# Shaping a Minibinder for a NUDIX Hydrolase

The target is a NUDIX hydrolase from Nocardia.

Target sequence: MWCAVWDFEVSPKRSIGETVLAELERRASADAVALRVGVVVAHNDAVLMLEHEEHAEGRSPLHLPGTVVRSGESLAGAVVRAVREETGLDVVDIVRHLGSFDYLSAAGKPVRREHFVAEVATTGPVRVTNYADYRWVPLAGELPVTPSIRRILGKYQE

Starting binder sequence: MRVRLEFAKGGKSKPEELYLESDGEIATLYLKTEDGELREISFDAEEGDFDVESLIKYLERALENIKKSPSDFAKEMIKQLEVVLDALRKVYEQ

Backbone model:
């Protein structure tokens, strides 16, 4: 096997536990919902958030790194990919499940977004791809996030 | 964006409250029933604002799709969609 082809072949630790991940996958299959992930990356009581360009009438809310879980992709794989693709950081541990919320996709199909806490090898440099910028947002401060993200971050702080 | 929708019934009853809240990624329709129960349906707001007619058409399409794969989860979602759609149609028809 070529080591150069698989630079990221080391799988992260799964402190969350395989049973939790397997049950979430089983429930999504039983419910016939598509999966997405949202990821809380924390450092020094701050959370890594992503920022779209400002819209004409105000500030956009901040977003967590996230992605669609692909056909044949595990939740753990989607967490790693989401963080790497959107921030350039490498996940070393998937620590906790924070919960989910369900919504209808643009095509009118049920989607479940599952949220996890992940630890990264380093906290920088951060490189954004699909967003204009990033911020390490203190959890003690005012959080310019959606109500659903505020709820998830509230669970992190419990 | 928040749109408050009111239903007048004989001019003496408390109107049901139906409103849409969006953060540009996820939109949620809220229906506050006469007895104070809150029902909600969340959906992708990727393209921005919806008018009432477009929202009805979108939710009708979603309902059709969900009915094709009746799981226990889908049955509950169907119930919530039907209640919210009925309220939304009443607003549109007025």
């Amino acid at each position: 096997m070529w080591c150069a082809v698989w630079d990221f072949e080391v799988s992260p630790k799964r402190s969350i536990g395989e049973t939790v991940l397997a049950e979430l996958e089983r429930r999504a299959s039983a419910d016939a919902v598509a999966l997405r992930v949202g990821v809380v990356v924390a450092h020094n009581d701050a959370v890594l958030m992503l920022e779209h360009e400002e819209h004409a009438e105000g500030r956009s809310p901040l977003h967590l790194p996230g992605t669609v879980v692909r056909s044949g992709e595990s939740l753990a794989g989607a967490v790693v990919r989401a963080v790497r693709e959107e921030t350039g950081l490498d996940v070393v541990d998937i620590v906790r499940h924070l919960g989910s919320f369900d919504y209808l996709s643009a095509a009118g199909k049920p989607v479940r977004r599952e949220h996890f806490v992940a630890e990264v090898a380093t906290t920088g440099p951060v490189r954004v791809t699909n967003y204009a910028d990033y911020r390490w947002v203190p959890l003690a401060g005012e959080l310019p996030v959606t109500p659903s993200i505020r709820r998830i971050l509230g669970k992190y702080q419990e | 964006m928040r749109v408050r929708l009111e239903f007048a019934k004989g001019g003496k009853s408390k109107p049901e409250e139906l409103y849409l809240e969006s953060d540009g990624e996820i939109a949620t329709l809220y229906l506050k029933t006469e007895d104070g129960e809150l029902r909600e349906i969340s959906f992708d707001a990727e393209e921005g604002d919806f008018d009432v007619e477009s929202l009805i058409k979108y939710l009708e399409r979603a309902l059709e799709n969900i009915k094709k794969s009746p799981s226990d989860f889908a049955k509950e979602m169907i119930k919530q969609l039907e209640v919210v759609l009925d309220a939304l149609r009443k607003v549109y028809e007025q």

All structures and outcomes here are computed predictions, untested by experiment.

## Round 1

The binder bearing A62D and L81S is predicted to fall far short of the starting design, which remains the template, the best design so far. In the binder's helices, Ala62 rests against target Gly108 and Leu81 against target Leu104. The variant has no reliable bound arrangement, plausibly because polar groups suit these close, largely nonpolar contacts poorly.

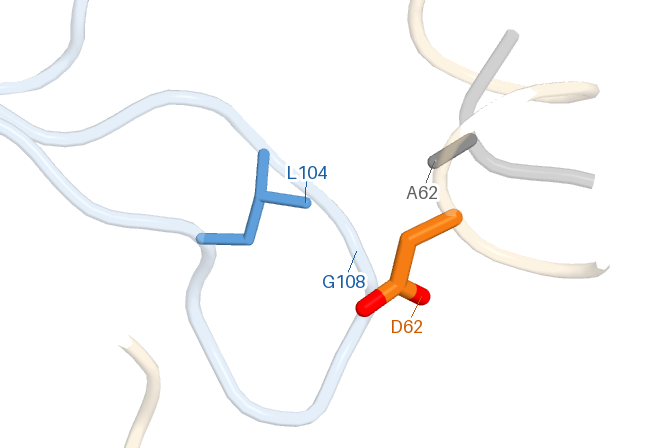
A62D near target Leu104 and Gly108, with the old side chain gray, the new one orange and target residues blue. These views use one predicted model apiece and draw its polar contacts as dashes; the discussion ignores those that don't recur across predictions.

## Round 2

Together, D23T, Y58M and A62N likely disfavor complex formation strongly, so the template stands. Binder Asp23 originally meets target Thr146, while binder Tyr58 and Ala62 engage the target's Leu104 to Gly108 stretch through hydrogen bonds and packing. The variant cannot be placed with confidence, leaving the responsible change unknown.

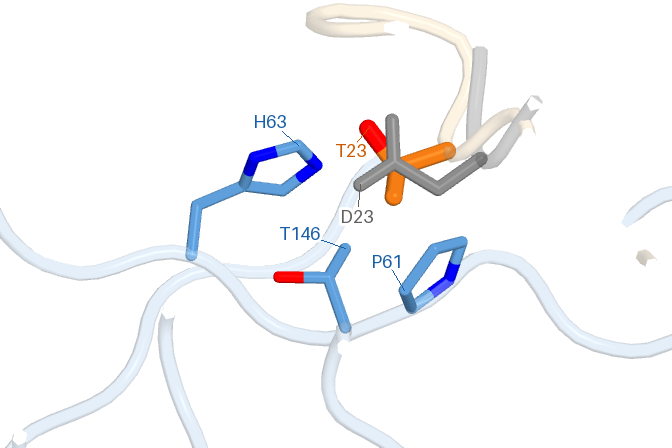
D23T with target Pro61, His63 and Thr146.

## Round 3

With E25Q, I41L and L59A, binding is expected to decrease sharply relative to the template, which is retained. Binder Glu25 hydrogen-bonds to target His63 and forms a salt bridge with target Arg113; binder Ile41 and Leu59 only graze target Leu104. No dependable complex emerges. Neutral glutamine cannot keep the ion pair, although shortening Leu59 might also loosen the binder's fold.

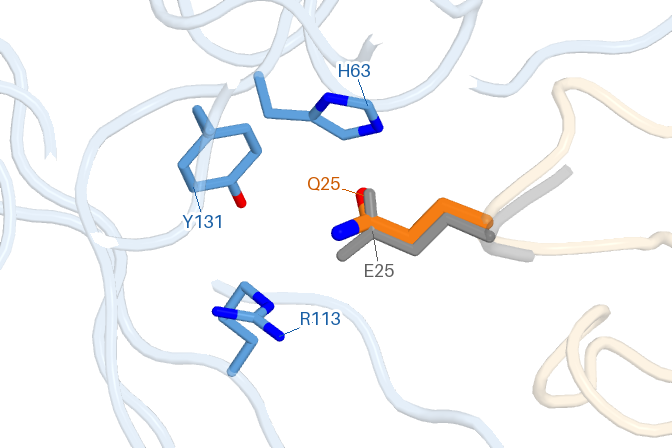
E25Q with target His63, Arg113 and Tyr131.

## Round 4

Relative to the template, R61M, F73Q and M77R greatly weaken the modelled association and are dropped. Binder Met61 gains packing against target Ala107, but Gln73 keeps only target Asp31, losing the phenylalanine's contacts with target Val33 and Asp102. Binder Arg77 hydrogen-bonds to the target's Asp31 backbone, yet gives up methionine's contact with target Leu104 and approaches target Arg112. Lost packing and charge repulsion may both contribute.

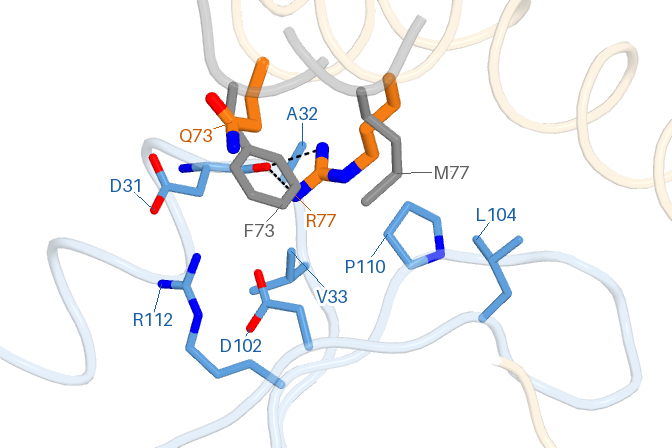
M77R and F73Q with target Asp31, Val33, Leu104, Pro110 and Arg112.

## Round 5

The binder is modified through L20F, Y58F and Q80E, and its predicted affinity holds about steady; the template is unchanged. Without a hydroxyl, binder Phe58 loses the hydrogen bonds to the backbone of target Leu104 and Ser105, but its ring lies against target Leu104, Ala106 and Gly108. Binder positions 20 and 80 make no lasting target contact before or after, so the hydroxyl appears dispensable.

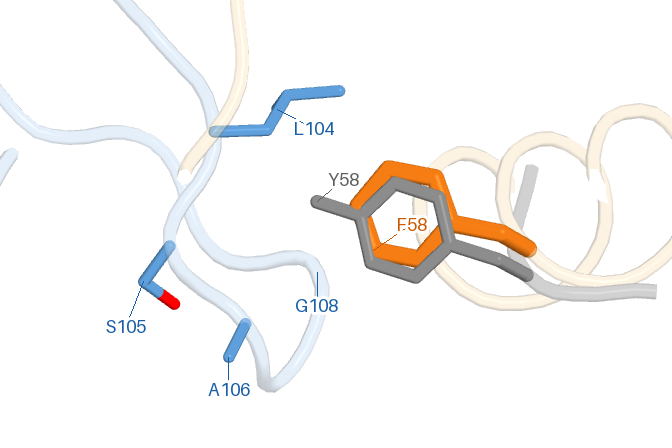
Y58F with target Leu104, Ser105, Ala106 and Gly108.

## Round 6

The binder bearing I41L, S42I and F73W is predicted to underperform the template by a wide margin and is set aside. Binder Leu41 stays peripheral, Ile42 adds packing on target Phe101, and Trp73 adds target Pro110 and a hydrogen bond to target Asp102. Elsewhere, binder Glu40 gains a salt bridge to target Arg151 while binder Glu25 loses its bridge to target Arg113. That loss may outweigh the gains.

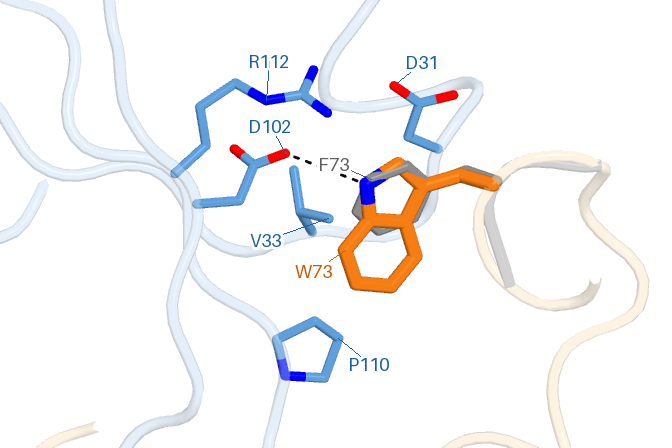
F73W with target Asp31, Val33, Asp102 and Pro110.

## Round 7

D23L, D44W and F73Q likely disfavor complex formation heavily and are not kept. In the template, binder Asp44 pairs its backbone with target Leu104 and lies against target Ser105 and Ala106. Tryptophan might crowd this strand pairing, while the other changes could disturb contacts at target Thr146 and Val33. Without a trustworthy complex, these remain conjectures.

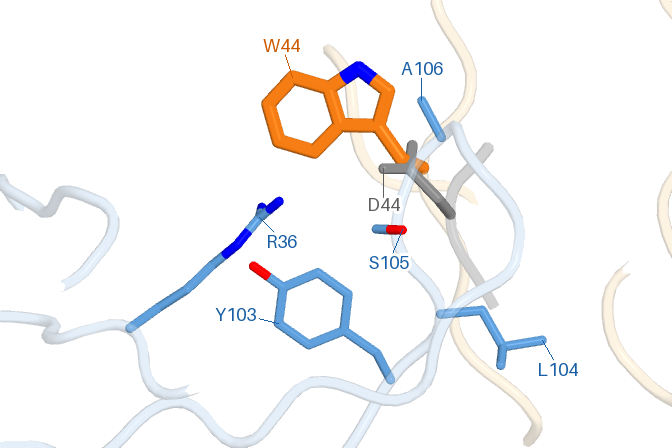
D44W with target Tyr103, Leu104, Ser105 and Ala106.

## Round 8

Once S71F and F73N are introduced, binding is expected to drop far below that of the template, which stays. Binder Ser71 only brushes target Ala30 and Asp31, whereas binder Phe73 covers target Asp31, Val33 and Asp102. The variant finds no convincing placement, suggesting that a ring at binder position 71 cannot replace the packing at 73.

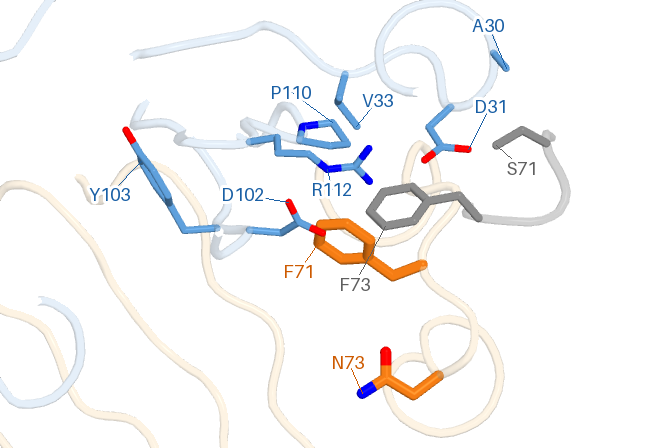
F73N and S71F, laid onto the earlier pose, with target Ala30, Asp31, Val33 and Asp102.

## Round 9

Relative to the template, S22A, G24A and E46R strengthen the predicted association and are carried forward. These binder positions previously made little or no steady target contact. Now Ala22 pairs its backbone with target Ser60, Ala24 rests on target His52, and Arg46 makes a backbone hydrogen bond to target Arg59, as does binder Gly48. Binder Glu21 also reaches target Pro147. The gain probably reflects newly engaged target loops, though no single change can be credited.

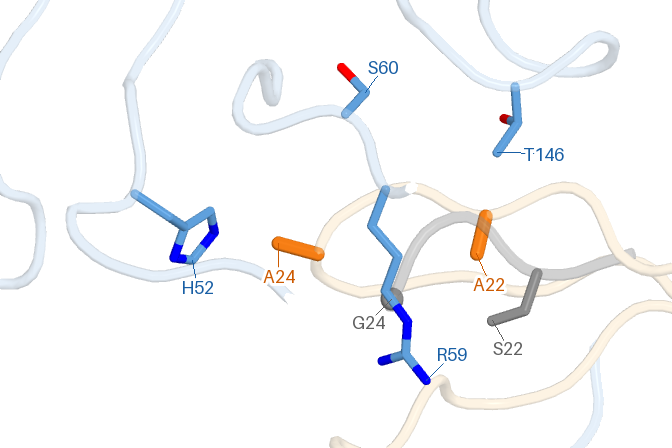
S22A and G24A with target His52, Arg59 and Ser60.

## Round 10

The binder is altered through A24S, Y58W and A62N, and its computed affinity falls steeply, leaving the round 9 template in place. Binder Ser24 trades packing on target His52 for a hydrogen bond to target His63, and binder Asn62 adds one to the target's Gly108 backbone. Binder Trp58 merely skims target Leu104 to Ala106, where tyrosine bonded and packed. New hydrogen bonds apparently fail to repay a poorer fit.

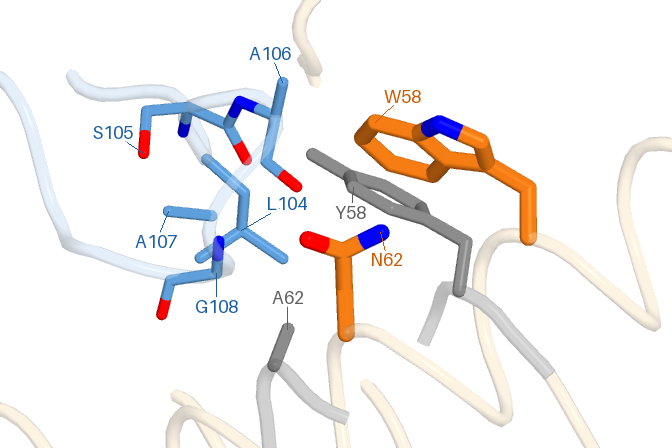
Y58W and A62N with target Leu104 through Gly108.

## Round 11

The binder bearing L5K and F73V is predicted to outperform the template and replaces it. Binder position 5 has no steady target contact either way. Binder Val73 keeps target Asp31, Val33 and Pro110 but releases Asp102. Meanwhile, binder Ile66 settles onto target Leu104 and Pro110, and binder Tyr58 loses its hydrogen bonds and its packing on target Ala106. The smaller valine may let the helices reseat, but its effect is not isolated.

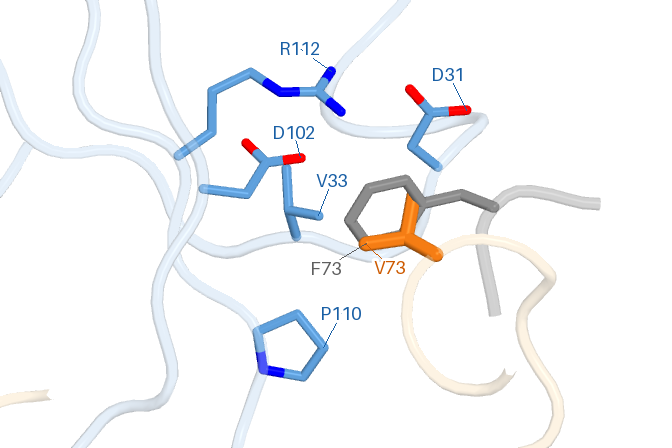
F73V with target Asp31, Val33, Asp102 and Pro110.

## Round 12

Y19W, Y30F and S71T likely favor complex formation, and they join the template. Local contacts do not explain why: binder position 19 remains unengaged, 30 still lies on target Pro147, and 71 still grazes target Asp31 and Ala32. The benefit may be indirect, since binder Lys5 now meets target Glu57, Ala22 pairs with the target's Gly58 backbone, and Asp23 touches target His63, although binder Val73 leaves target Val33.

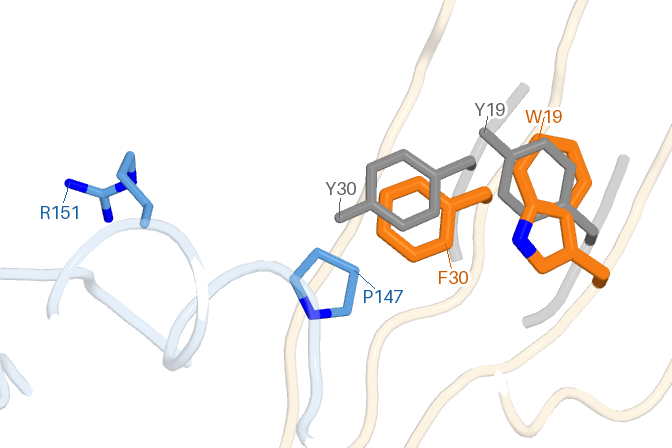
Y30F and Y19W with target Pro147 and Arg151.

## Round 13

With A22G and L81E, binding is expected to decrease greatly, and the template is kept. Binder Ala22 pairs its backbone with target Gly58 and Ser60, and glycine may make that segment too flexible. Binder Leu81 hardly reaches target Leu104, so a charge there might instead harm the fold. The variant's placement is too uncertain to tell.

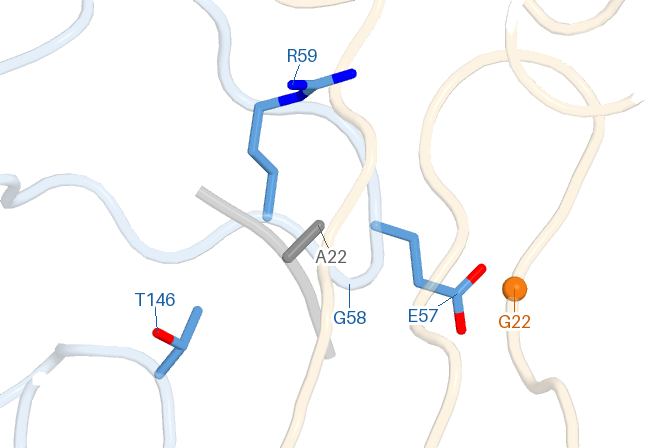
A22G, laid onto the earlier pose, with target Glu57, Gly58 and Arg59.

## Round 14

Relative to the template, A22L, I66F and V73R weaken the modelled association severely and are discarded. The binder shifts, and its Leu22 loses the backbone pairing with target Gly58 and Ser60, perhaps through bulk. Binder Phe66 retains target Leu104 and Pro110. Binder Arg73 forms a salt bridge with target Asp31, but leaves target Pro110 and brings positive charge near target Arg112.

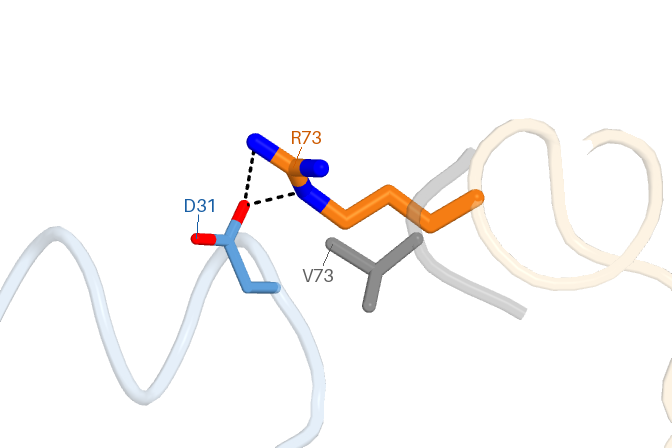
V73R with target Asp31, the old binder laid onto the new pose.

## Round 15

The binder is modified through F30H, F43L and V73I, and its predicted affinity falls far, so the template stands. Binder His30 and Leu43 preserve contact with target Pro147 and Leu104, respectively. Binder Ile73 loses target Pro110, and binder Asp23 stops packing against target His63, while new packing appears at target Arg59 and Tyr103. These modest differences do not readily explain so large a fall.

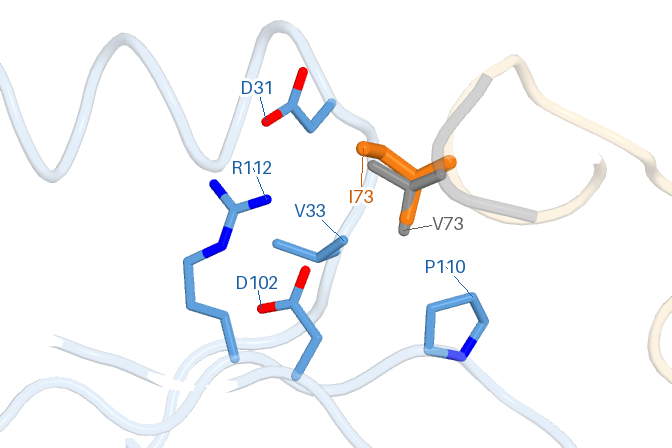
V73I with target Asp31, Val33 and Pro110.

## What the target wants

The best design comes from round 12 and is predicted to bind far better than the start. It carries L5K, Y19W, S22A, G24A, Y30F, E46R, S71T and F73V.

Final binder sequence: MRVRKEFAKGGKSKPEELWLEADAEIATLFLKTEDGELREISFDAREGDFDVESLIKYLERALENIKKSPTDVAKEMIKQLEVVLDALRKVYEQ

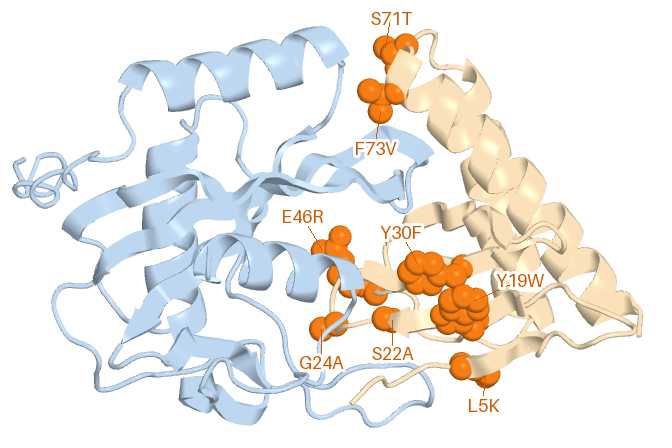
The final complex, with the target pale blue, the binder pale orange and side chains that differ from the start as orange spheres.

The predictions favor a binder whose Ser42 and Asp44 pair their backbones with target Leu104, while nonpolar side chains at binder positions 43, 62, 66 and 77 surround that leucine. Binder Ile26 covers target Phe101 and Tyr103, and binder Phe30 meets target Pro147. Glutamate suits binder position 25, where it engages target Arg36, His63 and Arg113.

They also favor alanine at binder positions 22 and 24, against the target loop spanning His52 to Ser60, and compact valine at 73, beside target Pro110. Binder position 58 appears to accept tyrosine or phenylalanine, at least in the starting design.

The predictions disfavor variants with arginine near target Arg112, polar residues at binder positions 62, 73 or 81, glycine or leucine at 22, or tryptophan at 44, 58 or 73. Even isoleucine at 73 appears only in a much poorer variant. Because every round combines changes, each of these preferences remains an inference.